User: The target is an HPt domain-containing protein from an unclassified Sulfurovum, possibly just one domain of it: MQKLIDETEAKAYVFLKEFGFEEDEIVPIVAKGKRDLETTLKNLEQMLSRPEAYSHDQADSILHALKGLLAQMGNKEKAEETEALREHPDRQKMLAWLERSRL
The starting binder is a nanobody: QVQLQESGGGLVQAGGSLRLSCAASAALSSFVVLGWYRQAPGKERAAAAAAFKGSGDWAADSVKGRFTISRDNAKNTVYLQMNSLKPEDTAVYYCAAVKESNIDKGYWGQGTQVTVSS

Predicted structure:
Amino acid sequence: MQKLIDETEAKAYVFLKEFGFEEDEIVPIVAKGKRDLETTLKNLEQMLSRPEAYSHDQADSILHALKGLLAQMGNKEKAEETEALREHPDRQKMLAWLERSRL
Amino acid sequence: QVQLQESGGGLVQAGGSLRLSCAASAALSSFVVLGWYRQAPGKERAAAAAAFKGSGDWAADSVKGRFTISRDNAKNTVYLQMNSLKPEDTAVYYCAAVKESNIDKGYWGQGTQVTVSS
């Protein structure tokens, strides 16, 4: 989670600057996006934590939200990875993706 | 291949209100960022207000509380409600957007003039 969050924070600064935001505007926009990303990643982790709690529909909804957050913060690669997880939904693949995001 | 078309600009007295419209040629849900930029005479173009798909609406400090974004999804149209207008709000206002499918390309409208007289 932290590696993905730090990477996305850095990309968001570049992306927003290129889209015409001022430095003092970027800071609070990125801070809000970072909090939303943290919350959404935590929700995914909780939903995946136990096999009996796994819901395909809920996982799909959370991954869709992650794609939007990652894309608006300029993390094109990770946004596409979340979409790929939605195409062939599998709890273990989602867990592996989350674990890679921690490192 | 997204087209954005602004309308609703004009001349207004200080303290007045205007509503700008931005009609998009694509569903609003396809955009990850959609916003309003303005360029005052002799200045760089600056963001005034924006809608982020994942994080919601944002407004620059200079317009916060006075400018509000709203949407009509059926018409693929985004609005900027501008209240308590000041002479320093005088600018050409542009609608701009980024699609979720390609965040490397920004789309821009032609602009609409807003003039606030004292």
């Amino acid at each position: 989670m932290q590696k993905l969050i730090d990477e996305t924070e850095a990309k968001a600064y570049v992306f927003l600057k290129e889209f015409g935001f001022e430095e003092d505007e970027i800071v609070p926009i990125v801070a809000k996006g970072k909090r939303d990303l943290e919350t959404t990643l935590k929700n995914l982790e909780q939903m995946l934590s136990r096999p009996e709690a796994y819901s395909h529909d809920q996982a799909d909804s959370i991954l869709h939200a992650l794609k939007g957050l990652l894309a608006q913060m300029g993390n094109k690669e990770k946004a596409e990875e979340t979409e790929a997880l939605r195409e062939h939904p599998d709890r273990q693949k989602m867990l592996a993706w989350l674990e890679r995001s921690r490192l | 291949q997204v087209q954005l078309q602004e309308s609703g600009g004009g001349l207004v007295q200080a303290g007045g209100s205007l509503r700008l419209s931005c009609a998009a040629s694509a569903a609003l849900s396809s955009f990850v960022v959609l916003g309003w930029y303005r360029q005052a005479p002799g200045k760089e173009r600056a963001a005034a207000a924006a809608a982020f798909k994942g994080s919601g609406d944002w407004a620059a400090d200079s317009v916060k509380g006075r400018f509000t974004i709203s949407r009509d999804n059926a018409k693929n149209t985004v609005y900027l409600q501008m209240n308590s207008l000041k002479p320093e709000d005088t600018a050409v206002y542009y609608c701009a957007a980024v699609k979720e499918s390609n965040i490397d390309k920004g789309y821009w409208g032609q602009g609409t003039q807003v003039t606030v007289s004292s």
Where do they meet?

Reply: The site is mostly helical. The target's Phe15, Leu16, Phe19 and Ile29, with Phe21 in a loop, offer a hydrophobic surface to the binder's CDRs and framework. The target's Lys32, Asp36 and Gln72 hydrogen-bond with CDR2, while its Lys67 and Lys76 meet CDR3. Numbering runs sequentially along each chain, not by an antibody scheme. All structures here come from modelling, and every effect on binding is a prediction drawn from them, not a measurement.

User: What does the binder swap Asp104Pro do in CDR3?

Reply: It is predicted to weaken binding greatly. Asp104 forms a salt bridge with the target's Lys76, whereas the proline variant has no reliable pose. Proline removes the charge and constrains the backbone, and either could matter. Asp104 stays.

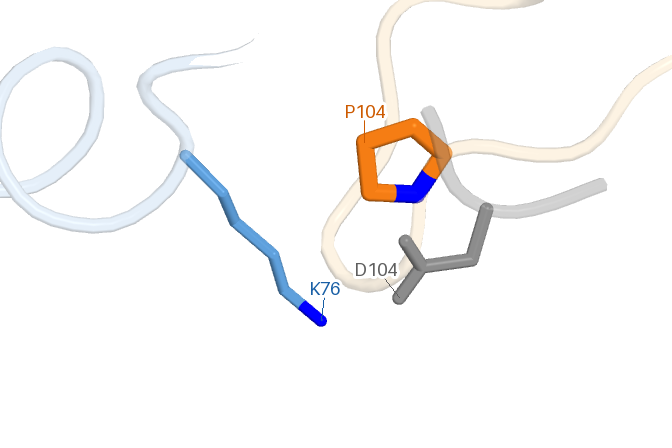
Asp104Pro laid onto the earlier pose near the target's Lys76, with the old side chain gray, the new one orange and target residues blue. Only one of the repeated predictions is pictured each time, with dashes for its possible hydrogen bonds; the discussion ignores those that don't recur across predictions.

User: And Ala96Leu, at the base of CDR3?

Reply: Computed binding goes up. Both residues touch the target's Phe19, but leucine probably covers more of the ring. That seems to outweigh some losses: the binder's Val33 and Trp108 leave Phe19, and its Tyr37 leaves the target's Gly20. This is now the best design so far.

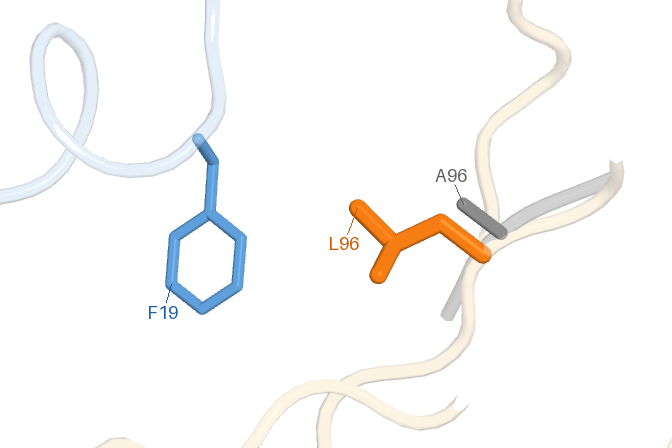
Ala96Leu beside the target's Phe19.

User: What about the isomer there, Leu96Ile?

Reply: That is expected to reduce affinity sharply. Leucine rests against the target's Phe19, but isoleucine yields no dependable pose. Since their sizes match, shape is the likely cause: isoleucine branches next to the backbone, where there may be little room. Leu96 is kept.

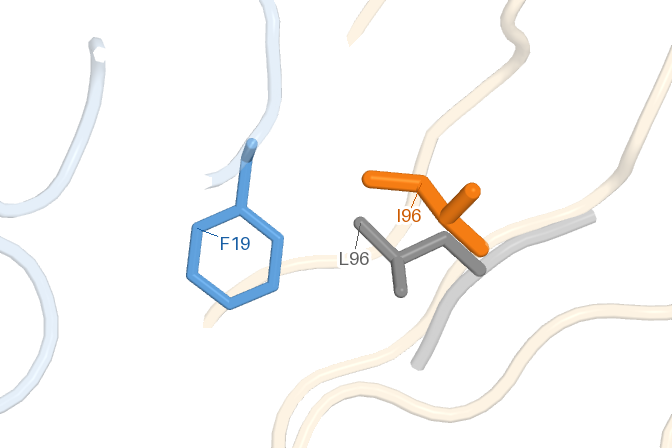
Leu96Ile beside the target's Phe19.

User: How does Ala50Arg fare in CDR2?

Reply: Computed binding goes down. Alanine only grazes the target's Phe21, while arginine lies against it and forms a salt bridge with the target's Glu25. However, the pose shifts. The binder's Val33, Phe52 and Gly54 gain contacts, but its Val32, Tyr37 and Ala47 lose their packing on the target's Ala71, Phe19 and Phe21, respectively. The new charge pair apparently does not repay the displacement, so Ala50 remains.

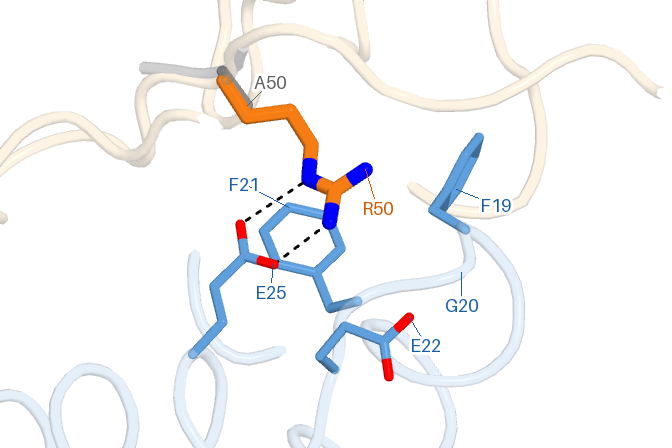
Ala50Arg near the target's Phe19, Phe21 and Glu25, with the old binder laid onto the new pose.

User: What happens with Ile103Leu in CDR3?

Reply: The swap is predicted to weaken binding. Either side chain touches the target's Phe15, Ala71, Gly74 and Lys76, so the contacts do not explain the difference. Isoleucine may simply fit that surface better, and it stays.

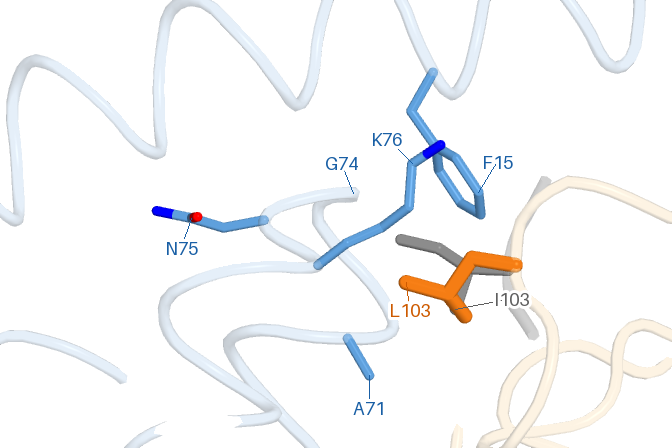
Ile103Leu among the target's Phe15, Ala71, Gly74 and Lys76.

User: And Gly106Ala, further along that loop?

Reply: Affinity is expected to fall. Glycine hardly reaches the target's Phe19, and the added methyl group does pack against it. But the binder's Leu96 loses that same ring, and its Val33 loses the target's Phe15. The methyl seems to crowd out more useful contacts, so Gly106 is retained.

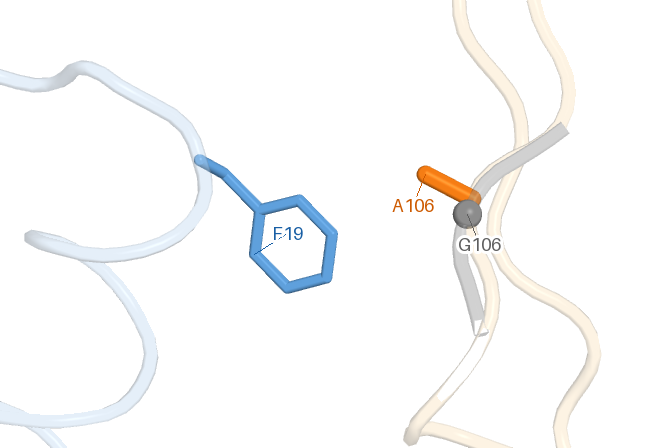
Gly106Ala beside the target's Phe19.

User: What does an aromatic ring do, with Leu96Phe?

Reply: It lowers computed binding. Phenylalanine still meets the target's Phe19, as leucine does, but the binder's Val33 comes off the target's Phe15. The ring may be too bulky for the neighboring side chains to settle. The design keeps leucine.

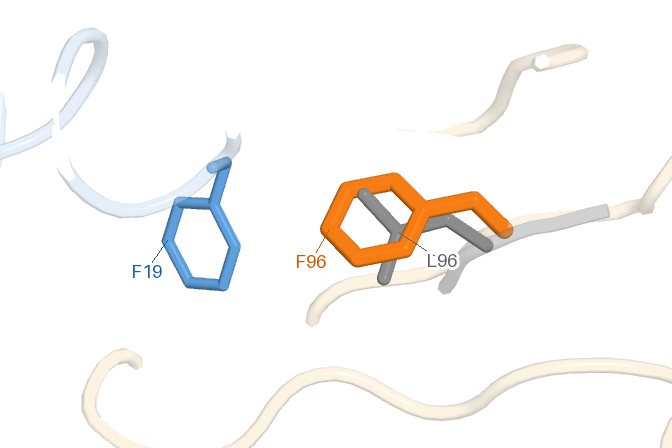
Leu96Phe beside the target's Phe19.

User: How about Asn102Asp in CDR3?

Reply: This one is expected to enhance affinity. Asparagine just brushes the target's Lys76, and aspartate makes no lasting contact with the target, so direct contacts cannot account for the gain. A longer-range attraction to that lysine is plausible, as is an effect on loop shape. The best design so far now carries Ala96Leu/Asn102Asp.

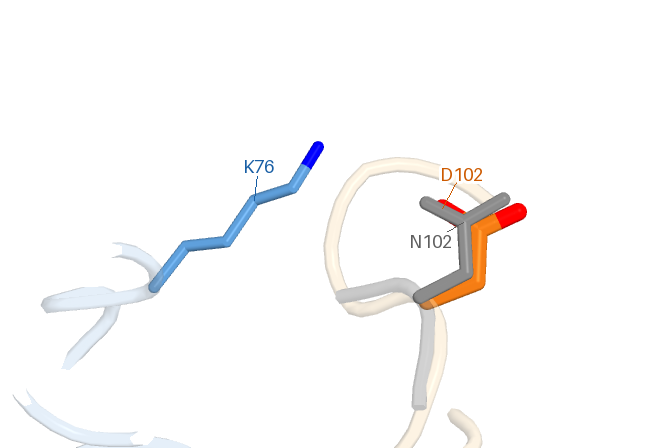
Asn102Asp near the target's Lys76.

User: What is the effect of Val98Asn, also in CDR3?

Reply: Computed binding drops steeply. Valine packs against the target's Phe19, and with asparagine no convincing pose emerges. A polar amide is probably a poor match for an aromatic surface that offers it no good hydrogen-bond partner. Val98 stays.

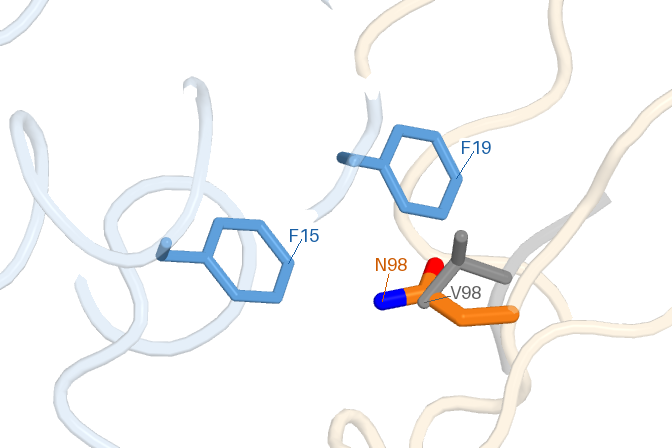
Val98Asn near the target's Phe15 and Phe19.

User: And if that position remains hydrophobic, with Val98Leu?

Reply: That too is predicted to weaken binding greatly. Valine's contact with the target's Phe19 again gives way to an uncertain pose. Hydrophobicity alone is therefore not enough. Asparagine and leucine are both longer and lack valine's branch beside the backbone, suggesting that its compact shape matters. Valine is kept.

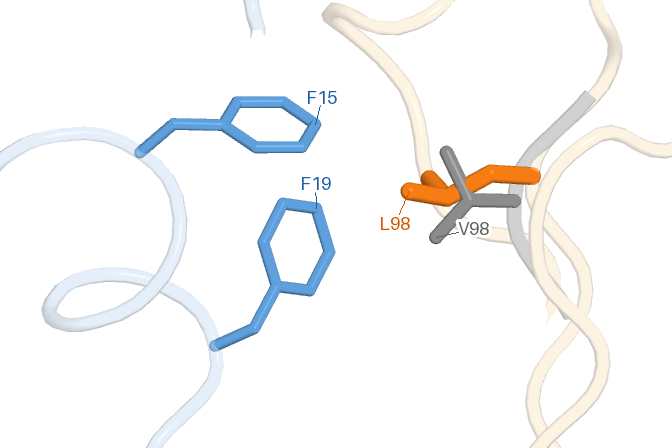
Val98Leu near the target's Phe15 and Phe19.

User: What does Lys53Thr do in CDR2?

Reply: A large reduction in affinity is expected. Lysine only skims the target's His64 and Gln72, while the threonine's backbone makes a hydrogen bond to Gln72. The contacts leave this loss unexplained, though lysine's charge or its influence on the loop could contribute. Lys53 remains.

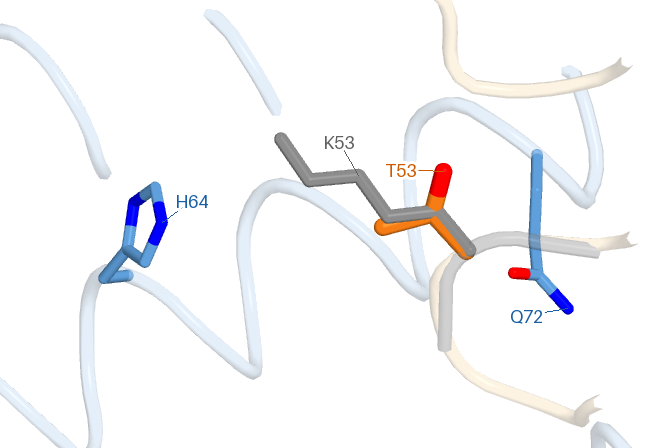
Lys53Thr near the target's His64 and Gln72.

User: And next door, Gly54Ser?

Reply: Computed binding goes down. Serine preserves glycine's backbone hydrogen bond to the target's Gln72 and adds contact with the target's Leu69. However, the binder's Ser55 loses its own backbone bond to Gln72. The loop may need glycine's freedom to line up both bonds, and the swap is dropped.

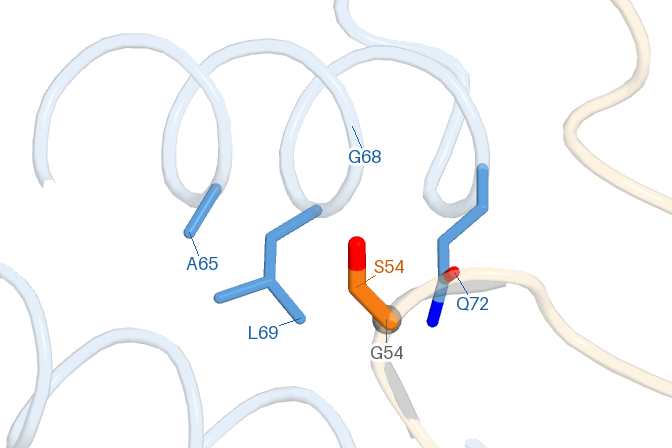
Gly54Ser near the target's Gly68, Leu69 and Gln72.

User: How does Leu96Phe fare now that the binder has Asp102?

Reply: Here it is predicted to weaken binding by a large margin. Contact with the target's Phe19 persists, and the binder's Phe52 picks up the target's Gln72, but the binder's Val33 again loses the target's Phe15. The recurring loss supports the idea that the ring is too bulky. Leu96 stays.

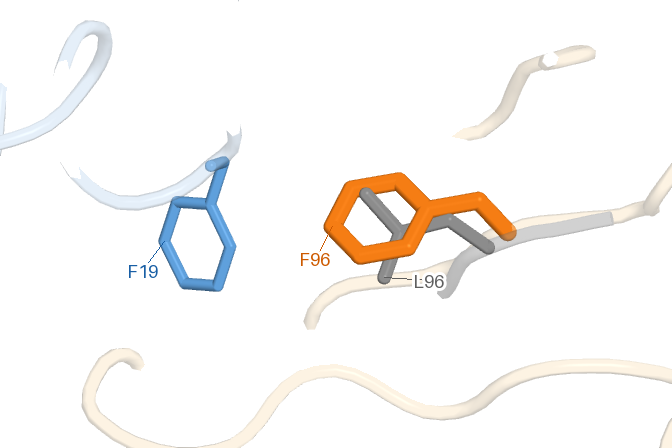
Leu96Phe next to the target's Phe19.

User: What about adding a hydroxyl in CDR2, with Phe52Tyr?

Reply: It is expected to reduce affinity severely. Phenylalanine nestles among the target's Leu16, Phe21 and Ile29, whereas the tyrosine variant cannot be placed reliably. Those nonpolar side chains probably leave the hydroxyl with neither space nor a partner. Phe52 is retained.

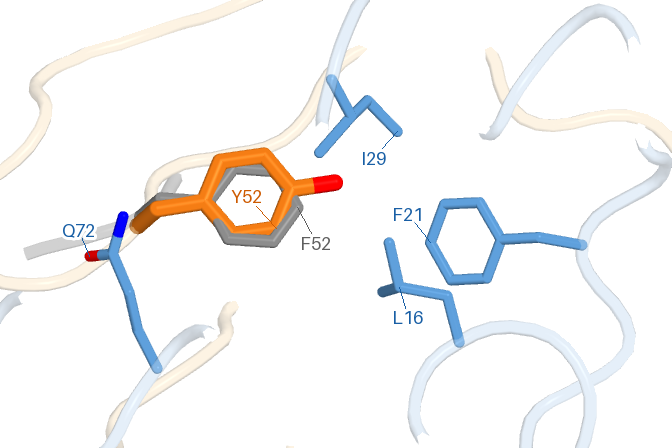
Phe52Tyr among the target's Leu16, Phe21, Ile29 and Gln72.

User: What does Glu100Asn do in CDR3?

Reply: Computed binding falls a long way. Glutamate lies against the target's Lys67, which the shorter, neutral asparagine scarcely reaches. The binder's Phe52 gains the target's Gln72, but its Val33 loses the target's Phe15. Both reach and negative charge may count near this lysine, and the trial cannot separate them. Glu100 stays.

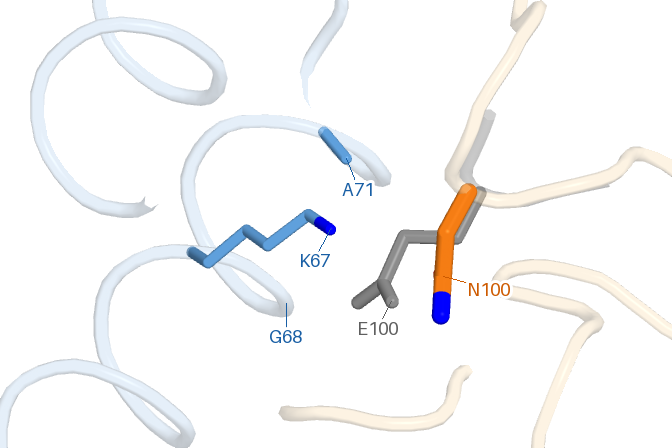
Glu100Asn near the target's Lys67, Gly68 and Ala71.

User: And Ser55Ala in CDR2?

Reply: The prediction is much weaker binding. Serine hydrogen-bonds through its backbone to the target's Lys32 and Gln72, and through its side chain to the target's Asp36 and Gln72. Alanine gives no trustworthy pose. It differs only in lacking the hydroxyl, so that group likely anchors the network. Serine is kept.

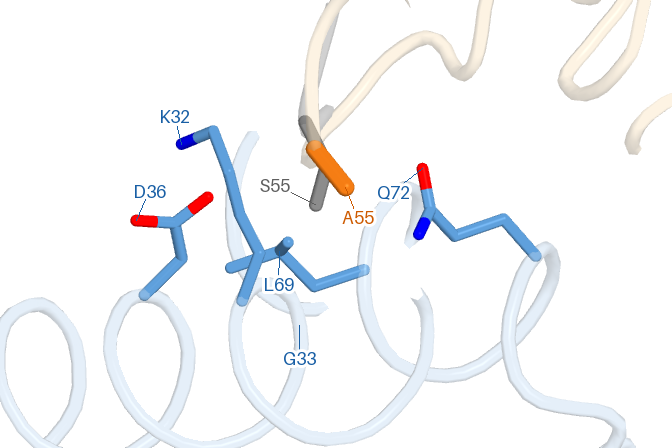
Ser55Ala near the target's Lys32, Asp36 and Gln72.

User: What about a charged residue there, Ser55Glu?

Reply: This is also expected to reduce affinity greatly. No reliable pose replaces serine's hydrogen-bonded arrangement. Glutamate might suit the target's Lys32, but it is longer, cannot donate a side-chain hydrogen bond when charged, and would likely repel the target's Asp36. Both swaps point to a need for a small donor, and Ser55 remains.

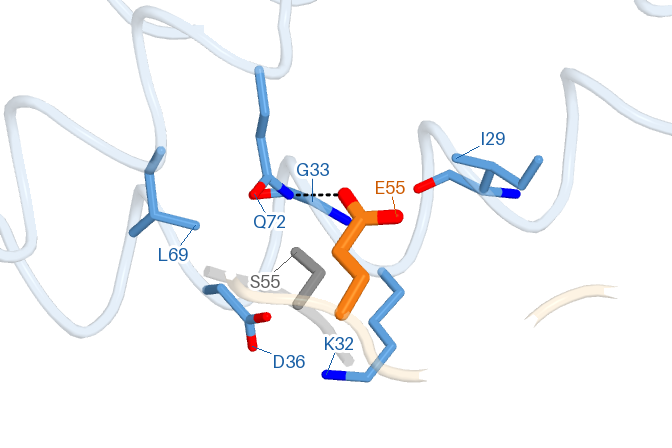
Ser55Glu near the target's Lys32, Asp36 and Gln72.

User: How does Asp104Ile turn out in CDR3?

Reply: Computed binding goes down sharply. Isoleucine cannot reproduce aspartate's salt bridge with the target's Lys76, and the pose becomes uncertain. Since proline and isoleucine both remove the carboxylate, its loss is the simplest shared explanation. Asp104 stays.

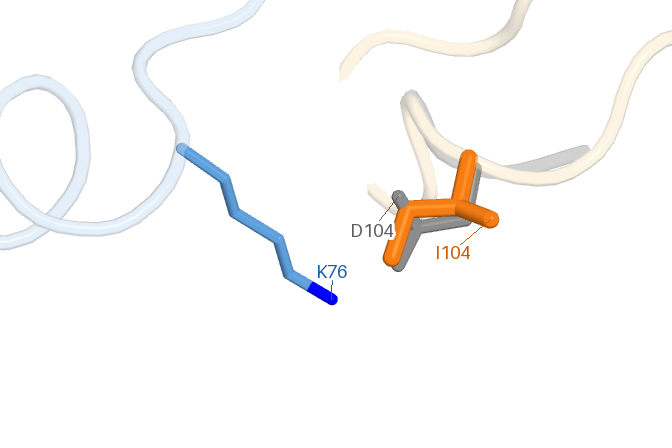
Asp104Ile near the target's Lys76.

User: And Val33Leu in CDR1?

Reply: It is predicted to strengthen binding. Leucine keeps valine's contact with the target's Phe15, and the binder's Phe52 regains contact with the target's Gln72. That Phe52 contact also appears in less favorable variants, so a likelier reason is that the longer side chain sits more snugly against Phe15. The swap is carried forward.

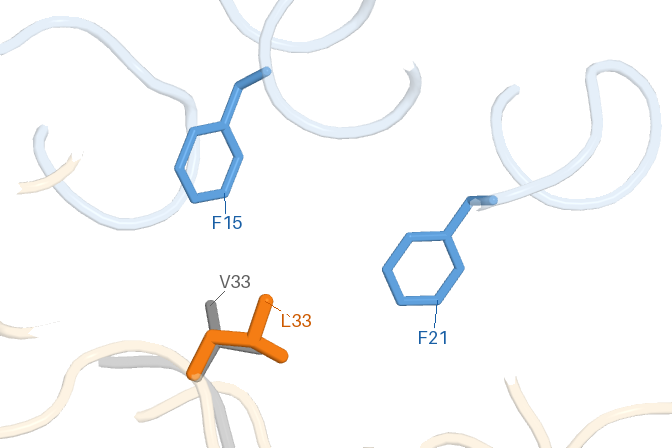
Val33Leu near the target's Phe15 and Phe21.

User: Which design comes out best overall?

Reply: The one carrying Val33Leu/Ala96Leu/Asn102Asp: QVQLQESGGGLVQAGGSLRLSCAASAALSSFVLLGWYRQAPGKERAAAAAAFKGSGDWAADSVKGRFTISRDNAKNTVYLQMNSLKPEDTAVYYCLAVKESDIDKGYWGQGTQVTVSS

It is expected to bind far more strongly than the starting nanobody, and its interface is modelled with confidence. The binder's Glu100 now also forms a salt bridge with the target's Lys67 and a hydrogen bond to the backbone of the target's Gly68.

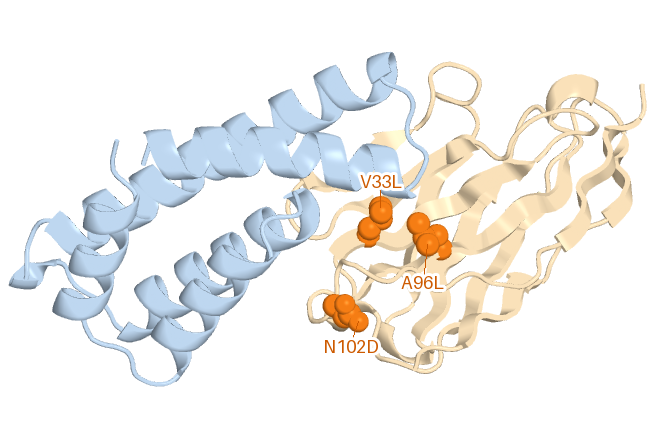
The whole final complex, with the target pale blue, the binder pale orange and the side chains that differ from the start as orange spheres.

User: So what does this target want from a binder?

Reply: The predictions favor closely fitted hydrophobic side chains around the target's Phe15 and Phe19: leucine at binder positions 33 and 96, valine at 98 and isoleucine at 103. The binder's Phe52 suits the target's Leu16, Phe21 and Ile29. The binder's Val32, Tyr37, Ala47 and Trp58 also line the interface, though no trial tests them.

On the polar side, they favor the binder's Gly54 and Ser55 for hydrogen bonds around the target's Lys32, Asp36 and Gln72, and the acidic Glu100 and Asp104 opposite the target's Lys67 and Lys76. The binder's Asp102 and Lys53 are preferred too, for less clear reasons.

They argue against removing those acids or the Ser55 hydroxyl, putting polar groups at binder positions 52 or 98, and enlarging positions 50, 54 or 106. Even similar hydrophobic residues are not interchangeable here, and a new contact is often a poor trade when it displaces existing ones.